# Reading a minibinder interface on a YdhG-like protein

A tryptophan on a strand, with several tyrosines nearby, marked the binding site on the target, a bacterial YdhG-like domain-containing protein. All structures here were computed, and each outcome was inferred from a model's assessment of the interface rather than measured.

Target sequence: MPYEAKTKPTPVSPQAFIDSVDHPGRREDAQALLALLTEATGEPPVMWGPSIIGFGKYSYRYDSGCSGEWFLVGFSPRKANLVLYMAAYDDGRDAFLARLGKHKTGKGCIYLNRLADVDTGVIAEMAKWSMKTLKERHPD

Starting minibinder, 63 residues: NRPLTEEEQFQQDAEIIISYFRELKKKGKLSKEIVYTHVQFIDADYDVNFDEFEKRIEKEFLQ

Folding the sequences together gives this model.
Amino acid sequence: MPYEAKTKPTPVSPQAFIDSVDHPGRREDAQALLALLTEATGEPPVMWGPSIIGFGKYSYRYDSGCSGEWFLVGFSPRKANLVLYMAAYDDGRDAFLARLGKHKTGKGCIYLNRLADVDTGVIAEMAKWSMKTLKERHPD
Amino acid sequence: NRPLTEEEQFQQDAEIIISYFRELKKKGKLSKEIVYTHVQFIDADYDVNFDEFEKRIEKEFLQ
């Protein structure tokens, strides 16, 4: 049985969410990422679930009949990490990661300690690459 | 009866995902796209430690 994502778009303001983040470093980094990714993607930020700021949208449908919507690029200021959500299934991600700076790689995301540990120009490049990759895979 | 904790709910969903990947693998229908996308979905749904889950995924489905 396929897994259906529980995370959905919400009408909550991304800025209001960032303002509510208790940790000053997470709040500062989230504010910077909001600006960076809005510019890099050309998409308005939208809240997804309780803590993800997503950019763009695509529809998916698998052979199982499982379908839904997902964002093209996203981030979340989590308790332990600052999390980036990019296209994760393509080997092209590895070249960006080699230039990024300090990070930990997950299969579905990239974990950062602080935005200052990484090259934000690389993040912008990854975001544009993720947008293009997902749009090519999911043209609707 | 008590509600499941976030960690317990995550573990249930993690097993659902692993069972699904095994089914697809047996049918020759498992792809990197399916694996990474579903891991991203569950990562987005939970704020827990994913280290053991991701090690299981890597070892069983991405080797």

The binder's second helix supplied most contacts, including those to that tryptophan, the target's Trp70. Its first helix met the target's N-terminus, and its third lay beside the target's Lys107. Each variant was built on the running best and compared with it.

## The rim and the central helix

The first variant changed binder Asp47 to Met, Asp51 to Ala and Leu62 to Gln. The aspartates had formed salt bridges with target Arg78 and Lys104, respectively, and the leucine had touched target Lys107. The set was predicted to be harmless but was not kept. Met47 lay against target Ile52 and Arg78, while the other two positions lost steady contact, suggesting that these peripheral salt bridges were dispensable.

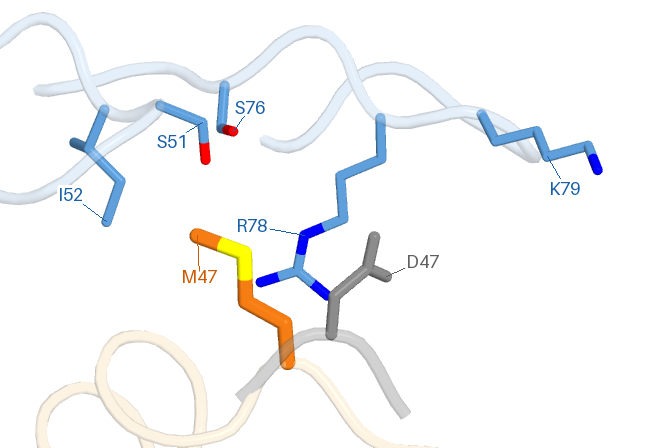
Asp47 to Met near target Ile52 and Arg78, with the old side chain gray, the new one orange and target residues blue. Dashes in these pictures mark polar contacts in a single prediction; the text follows the consensus of the predictions, so the two can differ.

Next came Gln40 to Asn, Asp43 to Gly and Asp45 to Glu. Gln40 had hydrogen-bonded to target Trp70 and the backbone of Met86 and Gly108, Asp43 to target Tyr111, and Asp45 to target Tyr3, Lys6 and Thr7. This variant scored below the running best. Asn40 reached only target Gly108, Gly43 made little contact, and Glu45 lost its bonds to target Tyr3 and Lys6. Side-chain length probably mattered to these networks.

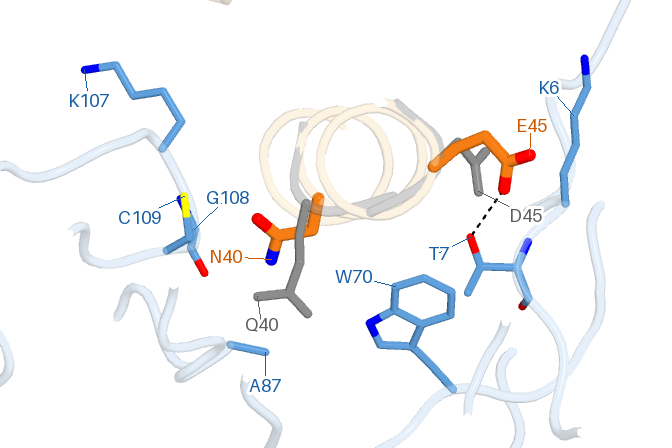
Gln40 to Asn and Asp45 to Glu, with target Lys6, Thr7, Trp70 and Gly108.

Asp13 to His replaced a residue that hydrogen-bonded to target Tyr3 and paired with target Lys6. The prediction hardly moved, and Asp13 stayed. Histidine only rested against the tyrosine, so those polar contacts apparently contributed little.

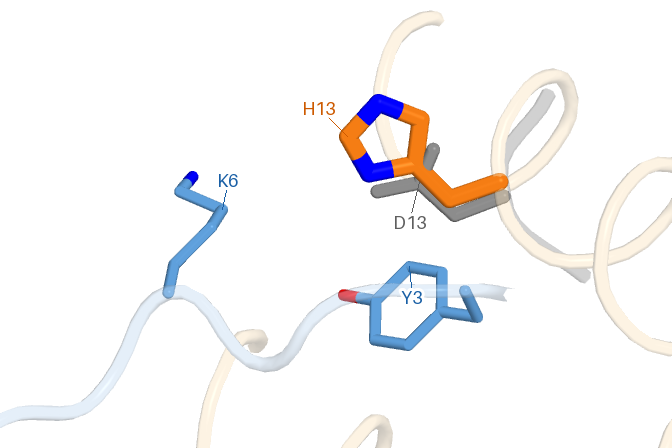
Asp13 to His beside target Tyr3 and Lys6.

Tyr20 to Phe, His38 to Leu, Phe41 to Arg and Lys55 to Glu followed. Tyr20 had touched target Met1 and Pro2, His38 target Tyr62, and Phe41 target Tyr3, Ala5, Tyr60 and Trp70; Lys55 had no steady partner. The combination was predicted to be neutral and was set aside. Phe20 and Leu38 met target Cys66. Arg41 stayed against target Trp70 and hydrogen-bonded to Tyr60 and the backbone of Thr7 and Glu69, perhaps offsetting the lost aromatic packing.

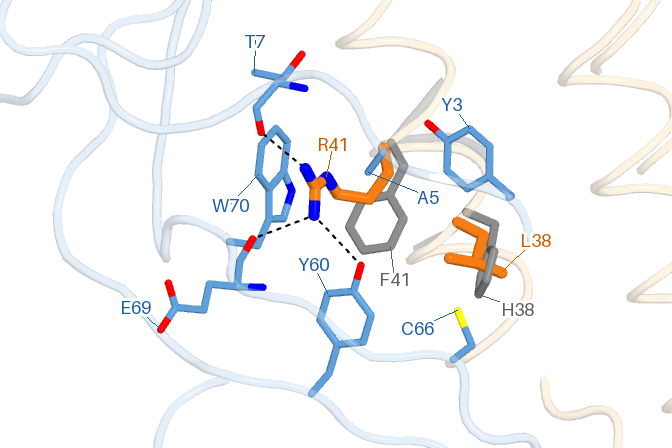
Phe41 to Arg and His38 to Leu, with target Tyr60, Cys66, Glu69 and Trp70.

## The surface around target Trp70 and Tyr85

One variant combined Ile17 to Arg, Ala44 to Ile, Phe50 to His and Glu58 to Lys. Ile17 had touched target Tyr3, Ala44 sat against target Trp70, Phe50 grazed target Tyr111, and Glu58 paired with target Lys107. These mutations were predicted to destabilize the complex severely. The pose shifted, Ile44 contacted target Thr7, Ile52, Trp70 and Tyr85, and Lys58 had no steady partner. Crowding and charge repulsion were both plausible causes.

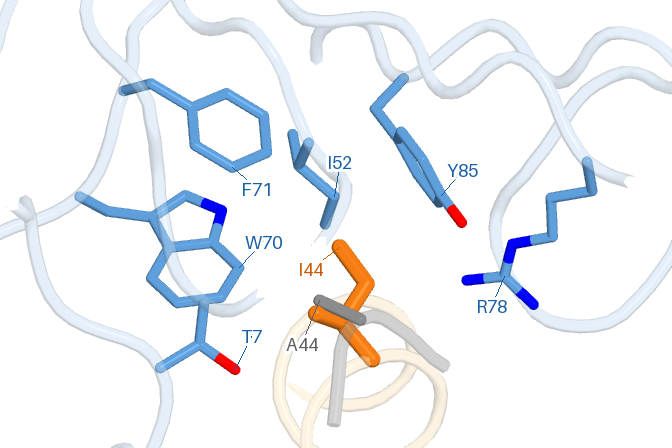
Ala44 to Ile among target Thr7, Ile52, Trp70 and Tyr85.

Gln40 to Arg, Ile42 to Val and Ala44 to Ser altered two neighbors of target Trp70 and, at position 42, one of target Tyr3. The result scored far below the running best. Val42 and Ser44 kept their predecessors' contacts, but Arg40 traded the glutamine's hydrogen bonds for one to target Tyr58. That trade may have been costly, as may a hydroxyl beside the tryptophan.

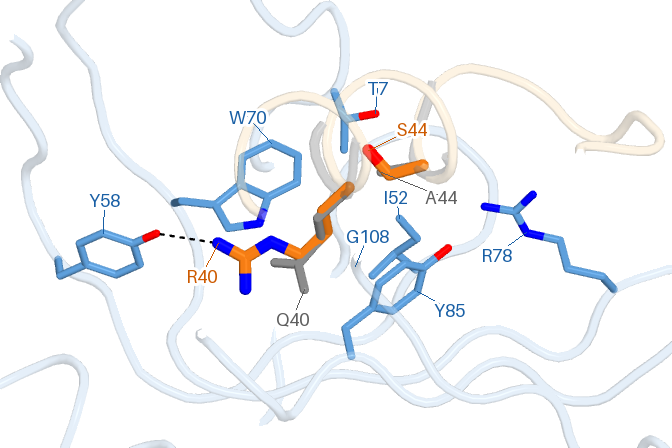
Gln40 to Arg and Ala44 to Ser, with target Tyr58, Trp70 and Tyr85.

Asp43 to His was tested alone. The aspartate had touched target Cys109 and hydrogen-bonded to target Tyr111 and, through its backbone, Arg78. The mutation was predicted to be helpful and entered the running best. Histidine kept these contacts, added a hydrogen bond to target Tyr85 and lay against both tyrosines. A polar ring likely suited this aromatic patch better than a small carboxylate.

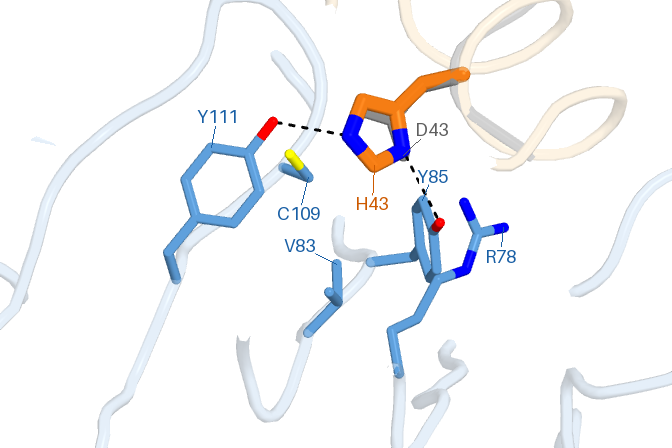
Asp43 to His beside target Tyr85, Cys109 and Tyr111.

His43 to Gln then came with Ala44 to Ile and Tyr46 to Ile. Besides the histidine's tyrosine contacts and the alanine's contact with target Trp70, all three backbones had bonded to target Arg78. The trio was expected to hurt badly. Those backbone bonds vanished, Gln43 retained only target Tyr111, and Ile44 met additional target residues, including Phe71. Its extra contacts may have reflected crowding rather than fit.

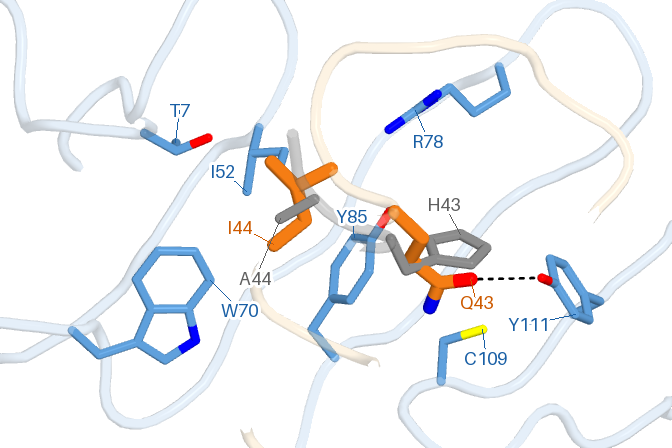
Ala44 to Ile and His43 to Gln, with target Trp70, Arg78, Tyr85 and Tyr111.

## The target's N-terminus and the central polar contacts

Tyr20 to Trp, Ile34 to Glu and His38 to Tyr were made together. Tyr20 had touched target Met1, Pro2 and Ser64, His38 had touched target Tyr62, and Ile34 by then had no steady partner. This variant scored above the running best and replaced it. Trp20 covered target Met1, Pro2 and Cys66, Tyr38 met target Tyr3 and Cys66, and Glu34 touched target Tyr62 and hydrogen-bonded to Ser64. Larger rings and the added bond plausibly shared the benefit.

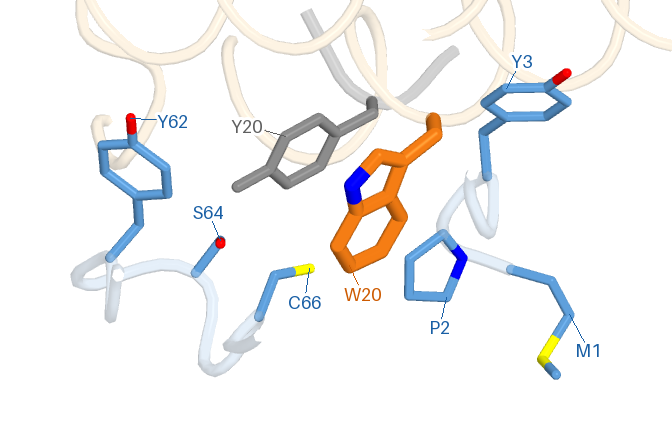
Tyr20 to Trp near target Met1, Pro2 and Cys66.

The next mutations were Trp20 to Ser, Lys29 to Phe, Gln40 to Arg and Phe41 to Met. Trp20 had covered the target's N-terminus, Lys29 grazed target Asp63 and Ser64, and Gln40 and Phe41 both met target Trp70. Together they were predicted to be harmful. Ser20 retained only target Met1, Met41 lost target Tyr60, and Arg40 again bonded to target Tyr58 instead of Trp70. Any of these losses could have contributed.

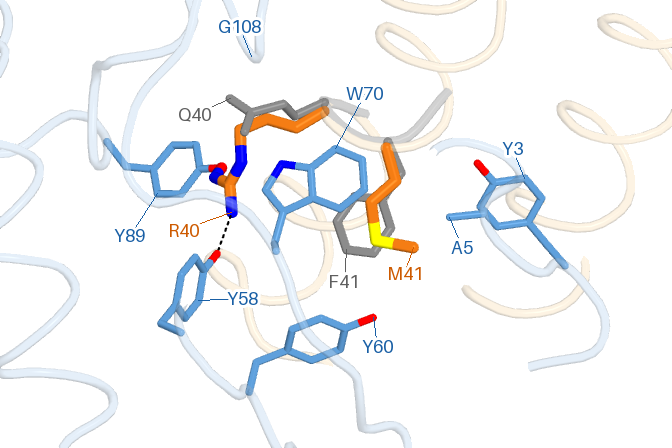
Gln40 to Arg and Phe41 to Met, with target Tyr58, Tyr60 and Trp70.

Another variant carried Tyr36 to Trp, Gln40 to Ile, Asp45 to Gln and Glu54 to Arg. Tyr36 had touched target Ala88, Tyr89 and Lys107, Gln40 and Asp45 held their original networks, and Glu54 bonded to the backbone of target Lys107. A large destabilization was predicted. Ile40 still lay against target Trp70 but could not supply side-chain hydrogen bonds, Gln45 bonded only to target Thr7, and Arg54 lost target Lys107. Packing apparently could not replace these polar contacts.

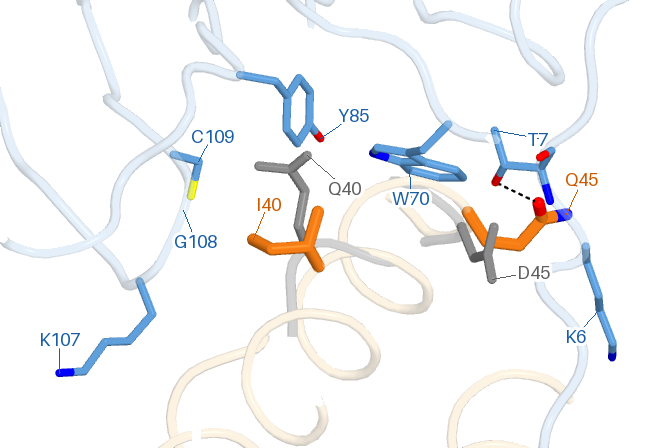
Gln40 to Ile and Asp45 to Gln, with target Lys6, Thr7, Trp70 and Gly108.

## The flanking tyrosines and lysines

Glu33 to Phe replaced a residue that hydrogen-bonded to target Tyr62 and His138 and touched Tyr89. It was expected to hurt. The ring contacted all three, plus target Arg137, but made no hydrogen bonds. Despite its aromatic surroundings, this position seemed to need a polar partner.

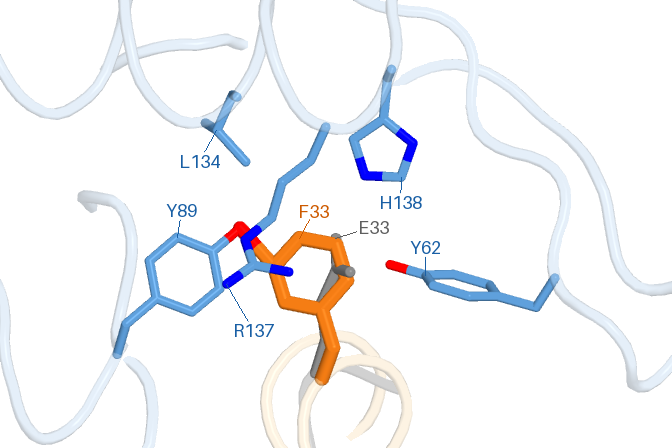
Glu33 to Phe among target Tyr62, Tyr89, Arg137 and His138.

Asp45 to Gln, Asp47 to Ser and Glu54 to Lys changed acids lying beside target Lys6, Arg78 and Lys107, respectively. The variant scored far below the running best. The model could not place it reliably, so no new contacts could be read. Losing negative charge against this basic surface was a plausible cause.

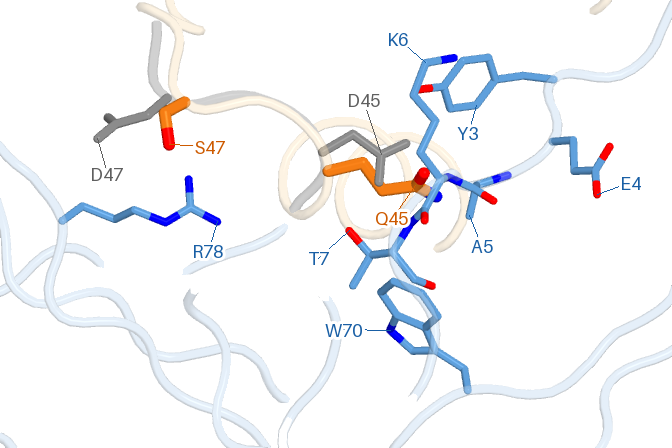
Asp45 to Gln and Asp47 to Ser, laid onto the earlier design's pose near target Lys6, Thr7 and Arg78.

Ile16 to Gln changed a residue resting on target Tyr3. It was predicted to be harmless, and the running best stood. Glutamine added hydrogen bonds to the backbone of target Met1 and Pro2, perhaps too exposed to water to offer a net gain.

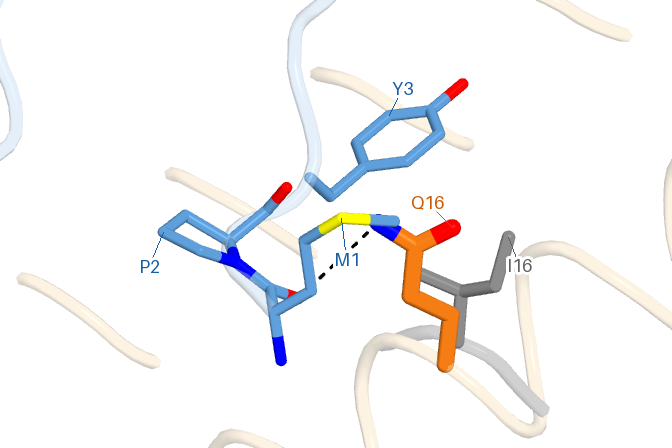
Ile16 to Gln beside target Met1, Pro2 and Tyr3.

Ile16 to Gln reappeared with Gln12 to Arg, Glu33 to Asp and Glu54 to Asp. Gln12 had no steady partner, while Ile16 met target Tyr3, Glu33 target Tyr62, Tyr89 and His138, and Glu54 target Gly106 and Lys107. The set was predicted to stabilize the complex and was carried forward. Asp33 hydrogen-bonded to both target tyrosines and formed a salt bridge with target Arg137; Asp54 kept the backbone bond to target Lys107. Since Gln16 alone had been neutral and Arg12 made no steady contact, the shorter acids were likely contributors, though neither was isolated.

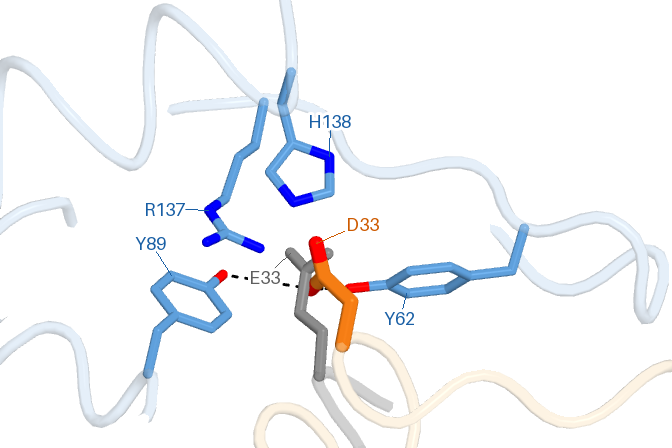
Glu33 to Asp among target Tyr62, Tyr89, Arg137 and His138.

Trp20 to Leu, Glu34 to Phe, Ala44 to Asn and Asp54 to Trp altered residues touching target Pro2, Ser64, Trp70 and Lys107, respectively. The combination was predicted to be very harmful. No trustworthy placement emerged, so contacts could not explain it, though enlarging position 44 had again accompanied a steep decline.

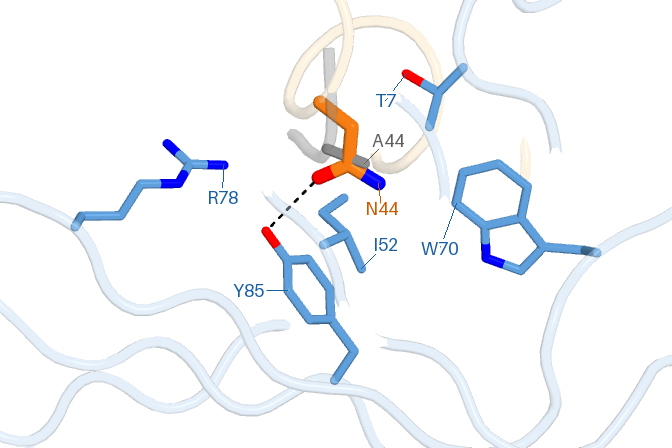
Ala44 to Asn near target Thr7, Ile52, Trp70 and Tyr85.

## The whole interface

The overall best carried Arg12, Gln16, Trp20, Asp33, Glu34, Tyr38, His43 and Asp54. It scored far above the starting design, with a confidently modelled interface.

Final sequence: NRPLTEEEQFQRDAEQIISWFRELKKKGKLSKDEVYTYVQFIHADYDVNFDEFDKRIEKEFLQ

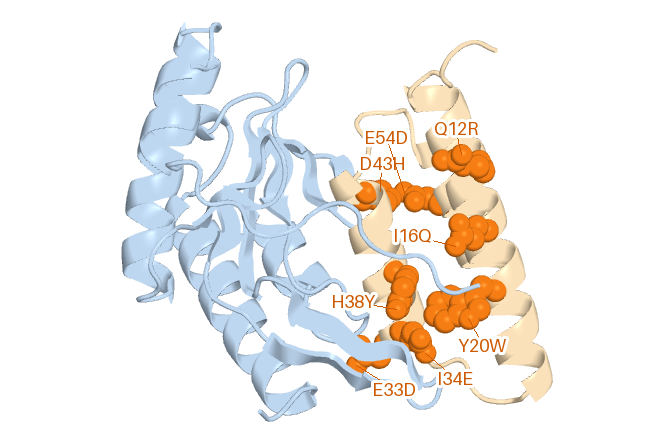
The final complex, with the target pale blue, the binder pale orange and side chains that differ from the start as orange spheres.

The predictions favored a central helix with Gln40 hydrogen-bonding to target Trp70 and nearby backbone, a small Ala44 against that tryptophan, and Asp45 engaging the target's N-terminal loop. Every variant altering these positions scored lower, although always with other mutations present. Position 43 preferred histidine to aspartate, while position 41 kept phenylalanine but tolerated arginine in one combination.

Around that core, the predictions favored large aromatics at binder positions 20 and 38, an acid at 34 near target Ser64, and short acids at 33 and 54, facing target Arg137 and Lys107. They argued against bulk at 44, phenylalanine at 33, and positive charge at 54 or 58. Side chains that touched more target residues while giving up well-placed hydrogen bonds were not favored.